# Varying a nanobody against a RelE/ParE family toxin

A tryptophan sits on a strand near the start of this target, a type II toxin-antitoxin system RelE/ParE family toxin from the Terrabacteria group. Around its broad ring, the strand and nearby helices form a surface that mixes hydrophobic and charged side chains.

Target sequence: MSDNLYHWQFDETAEKKFAKLDQFAQRRIVRWLDERIEGSNNPRAWGRALEGKLGTLWRYRIGNYRVIADIQDGKFTVLVVKTSVRGEVYKRQ

Starting nanobody: QLQLVESGGGLVQAGGSMRLSCAASRNIDDYQMGWHRQAPGKQRELVAKILYGVTSYADSVKGRFTISRDNTKNTVYLQMNSLKVEDTAVYYCAAISAIRRDEYWGQGTQVTVSS

Every complex described here is a computed model, and every binding outcome is a prediction rather than a measurement. Residues are numbered sequentially along each chain, not by an antibody scheme. Each round makes one mutation in the reference, the best design so far.

## Round 1: Arg100→Thr

Arg100, in the binder's CDR3 loop, only grazes the target's Gln9. Replacing it with threonine is expected to reduce affinity, so the starting design remains the reference. The variant cannot be placed reliably on the target, which leaves the loss unexplained.

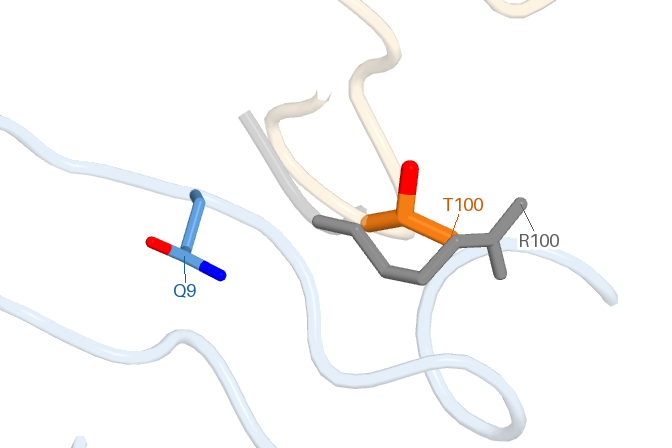
Arg100→Thr overlaid on the reference pose near Gln9, with the old side chain gray, the new one orange and target residues blue. Only one of the repeated predictions is pictured each time, with dashes for its possible hydrogen bonds; the description keeps to bonds found in a majority of the models.

## Round 2: Asp30→Ser

Asp30 in CDR1 rests against the target's Glu15, bringing two negative charges close together. Serine gives a large predicted gain and is carried forward. It still touches Glu15 but is neutral, so the benefit probably comes from relieving repulsion.

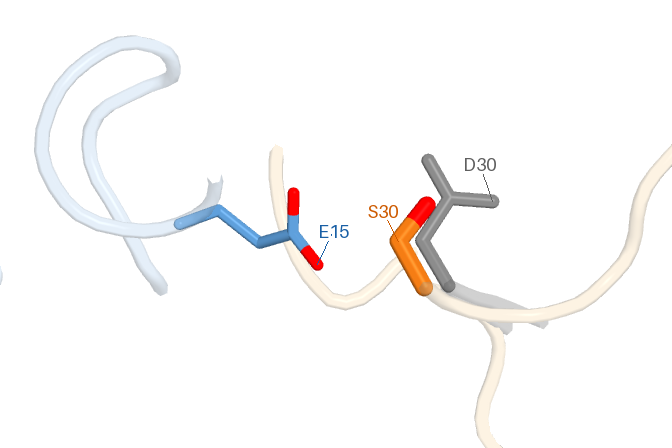
Asp30→Ser beside the target's Glu15.

## Round 3: Tyr52→Gln

Tyr52 in CDR2 hydrogen-bonds to the target's Glu15 and lies against its Phe18, Gln26 and Val30. Glutamine brings a large predicted loss, and tyrosine stays. No dependable binding geometry emerges, but a flexible amide is plausibly a poor substitute for the ring's broad surface.

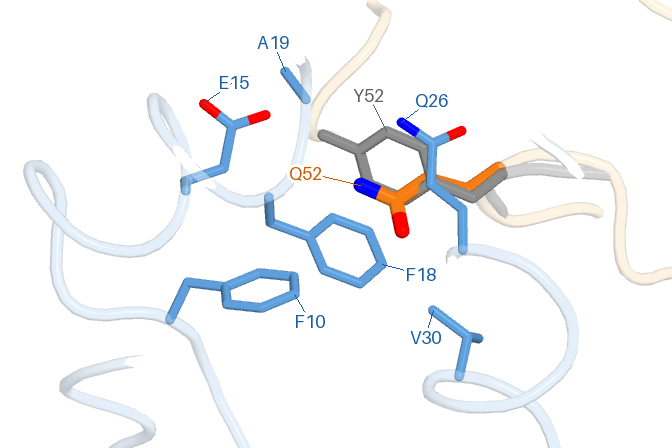
Tyr52→Gln overlaid on the reference pose, among target residues including Glu15, Phe18, Gln26 and Val30.

## Round 4: Ser30→Met

The binder's Ser30 touches the target's Glu15. Methionine is expected to reduce affinity and is set aside. It also contacts Glu15, but the binder's Leu51 loses contact with the target's Val30, suggesting that the longer side chain shifts the fit elsewhere.

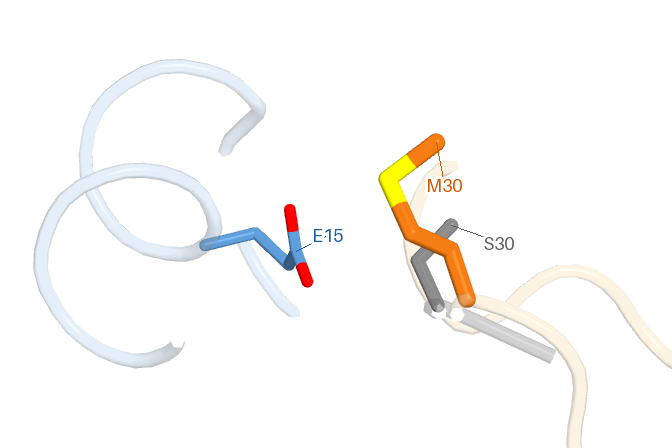
Ser30→Met next to the target's Glu15.

## Round 5: Gln32→Arg

Gln32 in CDR1 makes no lasting contact with the target. Arginine is expected to enhance affinity greatly, and it joins Ser30 in the reference. Arg32 forms a salt bridge with Asp34 on a target helix. Its length and positive charge likely turn an idle position into an anchor.

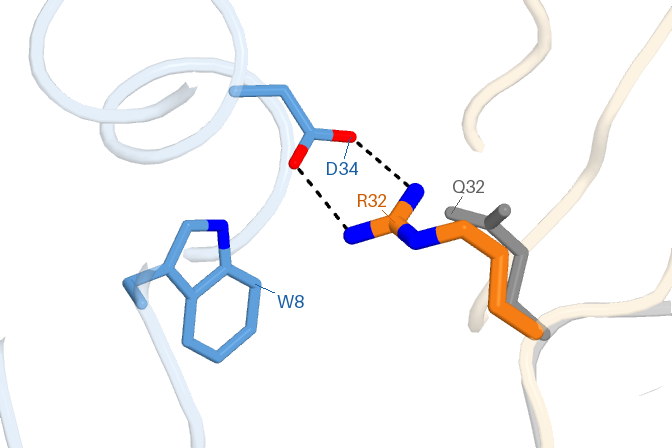
Gln32→Arg with the target's Trp8 and Asp34.

## Round 6: Arg100→Thr

The mutation from round 1 returns in a binder carrying Ser30 and Arg32, where Arg100 still just brushes the target's Gln9. This time the result is a predicted gain, and Thr100 is kept. Threonine's contact with Gln9 is equally faint, so the contacts do not explain the reversal. A mutation's effect can depend on the sequence around it.

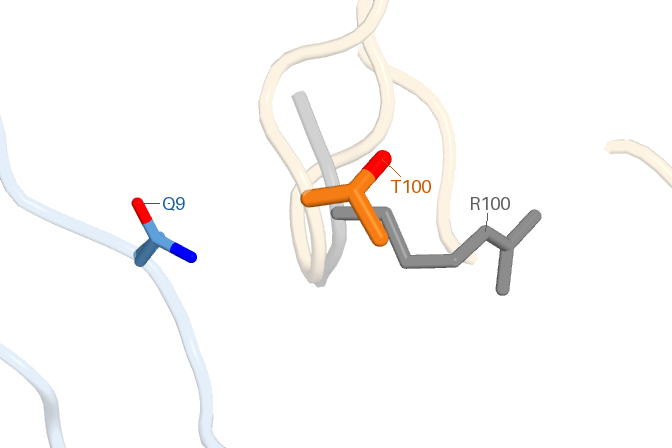
Arg100→Thr near the target's Gln9.

## Round 7: Ser30→Tyr

The binder's small Ser30, beside the target's Glu15, becomes a bulky aromatic residue. Predicted affinity is about the same, and serine stays. Tyrosine also rests against Glu15, so size alone seems unlikely to explain the result with methionine.

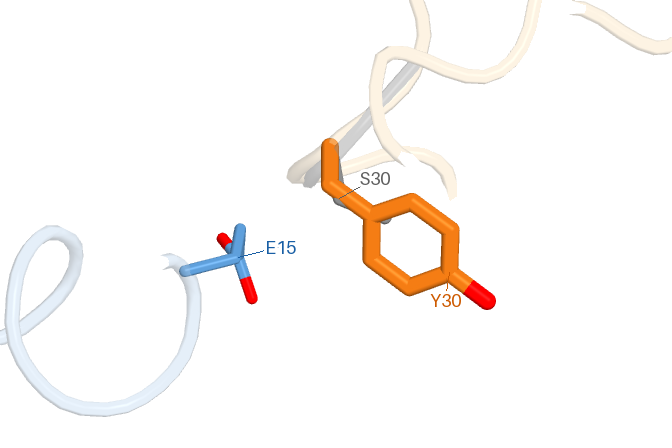
Ser30→Tyr alongside the target's Glu15.

## Round 8: Ile99→Thr

Ile99 in CDR3 touches the target's Glu12 and Glu15, while its backbone hydrogen-bonds to Gln9. Threonine leaves predicted affinity essentially unchanged and is not adopted.

It keeps those contacts and adds the target's Phe10. Elsewhere, binder Tyr52 reaches target Ala19, while binder Ala98 stops packing against Phe10. These small shifts may cancel out.

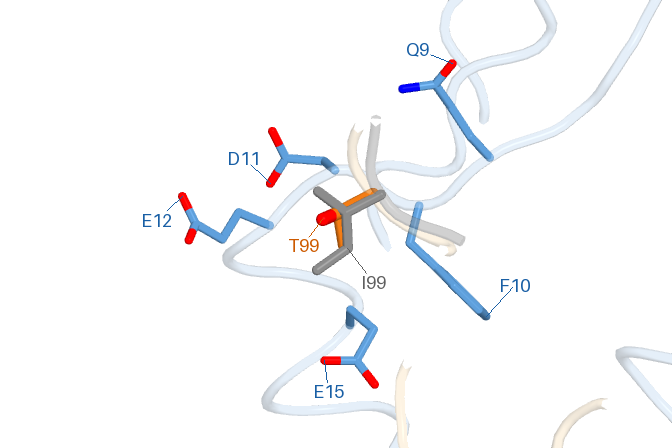
Ile99→Thr with the target's Gln9, Phe10, Asp11, Glu12 and Glu15.

## Round 9: Tyr52→Val

Valine replaces the binder's Tyr52, whose side chain reaches the target's Glu15, Phe18, Gln26 and Val30. The outcome is a predicted loss, so the reference holds.

Valine keeps the last three contacts and gains a backbone hydrogen bond with the target's Arg27, but the bond to Glu15 is gone. A small hydrophobic group apparently does only part of tyrosine's job.

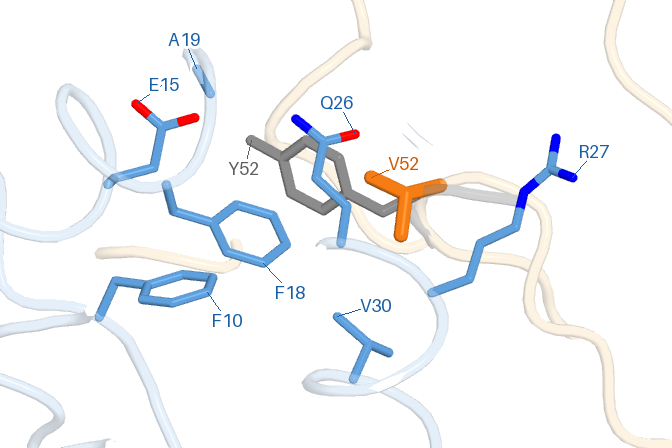
Tyr52→Val among target residues including Glu15, Phe18, Gln26, Arg27 and Val30.

## Round 10: Ile99→His

The binder's Ile99, in contact with the target's Gln9, Glu12 and Glu15, becomes histidine. No clear change in affinity is expected, and isoleucine remains.

Histidine preserves those contacts, touches the target's Phe10 and hydrogen-bonds to Glu15. In the binder, Ser30 trades its packing against Glu15 for a hydrogen bond, and Ala98 loses its packing against Phe10. Position 99 may be tolerant because its bond to Gln9 uses the backbone.

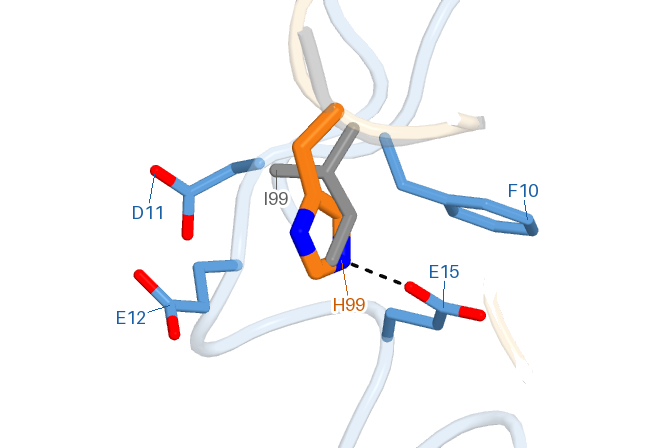
Ile99→His with the target's Phe10, Asp11, Glu12 and Glu15.

## Round 11: Arg32→Tyr

The binder's Arg32 pairs with the target's Asp34. Tyrosine is expected to reduce affinity sharply, so arginine is retained. The new residue lies against Asp34 and hydrogen-bonds to both it and the target's Trp8, yet these neutral contacts seem unable to replace the charge pair.

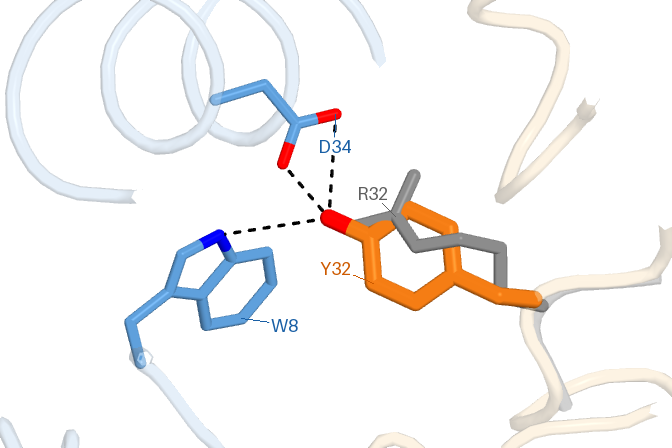
Arg32→Tyr beside the target's Trp8 and Asp34.

## Round 12: Ser56→Asp

Ser56 in CDR2 has no consistent partner on the target. With aspartate, predicted affinity stays roughly level, and the reference is unchanged. The new charge lies near the target's negative Asp34, but perhaps too loosely to matter as it did at binder position 30.

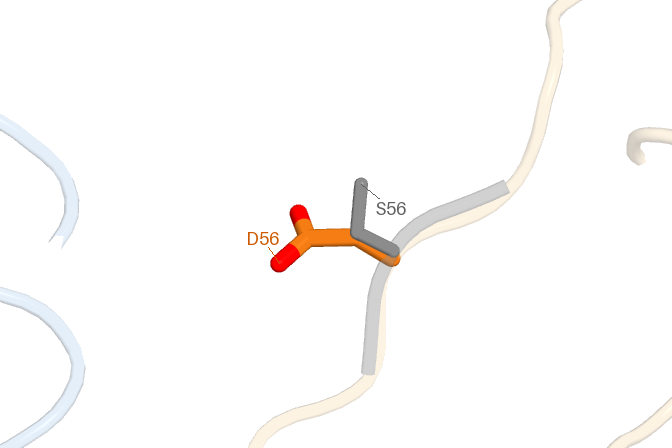
Ser56→Asp, with no target residue close enough to be drawn.

## Round 13: Tyr52→Asp

The binder's Tyr52 bonds to the target's Glu15 and covers Phe18, Gln26 and Val30. Aspartate produces a large predicted loss and is dropped. Its pose is uncertain, but it would remove the ring and probably put a negative charge near Glu15 and a partly hydrophobic patch.

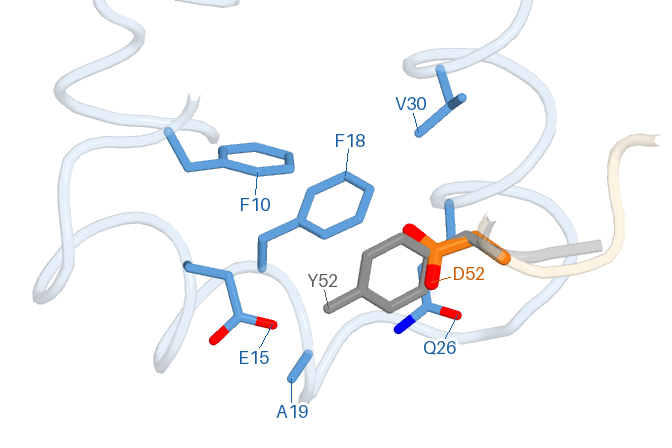
Tyr52→Asp overlaid on the reference pose, near target residues including Glu15, Phe18 and Val30.

## Round 14: Arg32→Met

Methionine, long but uncharged, replaces the binder arginine that bridges to the target's Asp34. A predicted loss follows, and Arg32 stays. Methionine finds no stable target contact, which again points to the value of charge. The contacts do not explain why it costs less than tyrosine.

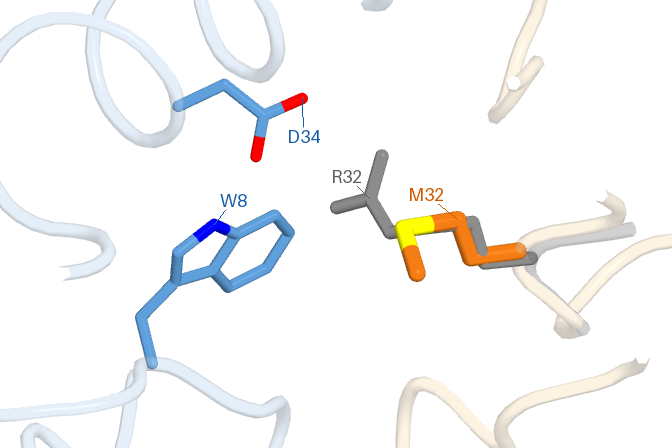
Arg32→Met with the target's Trp8 and Asp34.

## Round 15: Tyr52→Asn

Asparagine takes the place of the binder's Tyr52 against the target's Glu15, Phe18, Gln26 and Val30. It is expected to reduce affinity greatly and is not kept. The model gives no trustworthy placement. Since asparagine is neutral, charge alone probably does not account for the aspartate result.

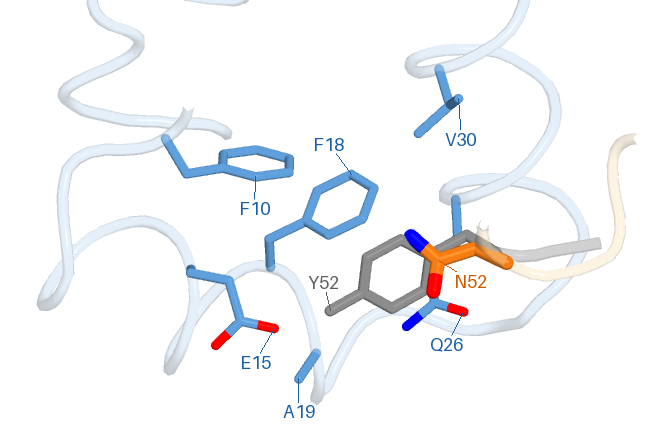
Tyr52→Asn overlaid on the reference pose, with target residues including Glu15, Phe18, Gln26 and Val30.

## Round 16: Leu51→Trp

Leu51 in CDR2 nestles against the target's Trp8 and Val30. Tryptophan causes a large predicted loss, so leucine remains.

The bigger ring keeps both contacts and adds the target's Phe10, while binder Tyr52 reaches target Ala19. However, the binder's Val54 and Ala98 lose their packing against the target's Arg31 and Phe10, respectively. The extra bulk may push its neighbors out of place.

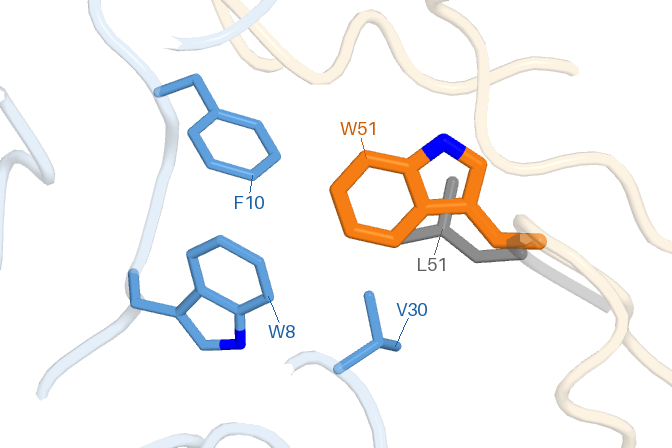
Leu51→Trp among the target's Trp8, Phe10 and Val30.

## Round 17: Leu51→Arg

The binder's Leu51, touching the target's Trp8 and Val30, becomes positively charged. The predicted loss is large, and the reference stands.

Arg51 keeps Trp8, loses Val30 and forms a salt bridge with the target's Asp34, while the binder's Arg32 loses its own. Binder Arg101 also loses a hydrogen bond to Trp8's backbone, although binder Tyr52 gains contact with target Phe10. The new bridge seems merely to displace an existing one, at the cost of hydrophobic fit.

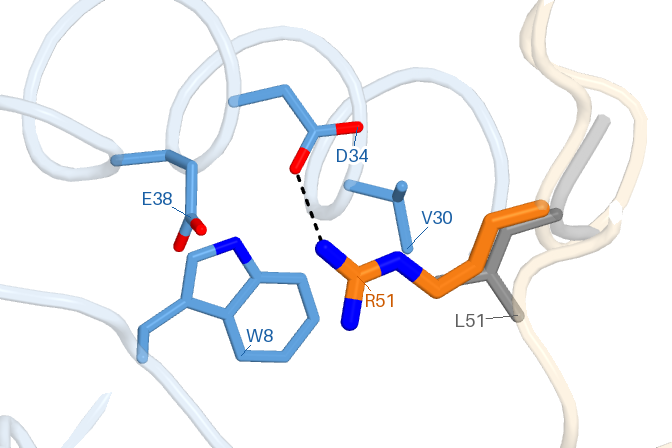
Leu51→Arg with the target's Trp8, Val30, Asp34 and Glu38.

## What this target wants from a binder

The best design comes from round 6. It carries Asp30→Ser/Gln32→Arg/Arg100→Thr, a large predicted gain over the start, and its interface is modeled with confidence.

Best sequence: QLQLVESGGGLVQAGGSMRLSCAASRNIDSYRMGWHRQAPGKQRELVAKILYGVTSYADSVKGRFTISRDNTKNTVYLQMNSLKVEDTAVYYCAAISAITRDEYWGQGTQVTVSS

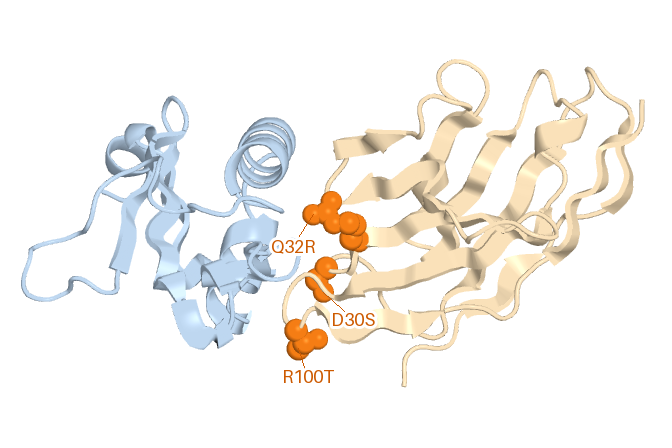
The final complex, with the target pale blue, the binder pale orange and the Asp30→Ser/Gln32→Arg/Arg100→Thr side chains as orange spheres.

The predictions favor a hydrophobic center in CDR2, with a moderately sized Leu51 against the target's Trp8 and Val30, and an aromatic Tyr52 covering Phe18, Gln26 and Val30 while bonding to Glu15. In CDR1, they favor a positive Arg32 opposite the target's Asp34, and serine or tyrosine at position 30.

In CDR3, position 99 accepts isoleucine, threonine or histidine, and Thr100 is favored only in the background containing Ser30 and Arg32. The binder's Val54 against a target helix, Ala98's backbone bond to target Phe10 and Arg101's salt bridge to target Glu38 also support the modeled interface, though none is varied here.

The models argue against aspartate or methionine at binder position 30, losing the charge at 32, tryptophan or arginine at 51, and replacing the ring at 52, especially with a smaller polar side chain.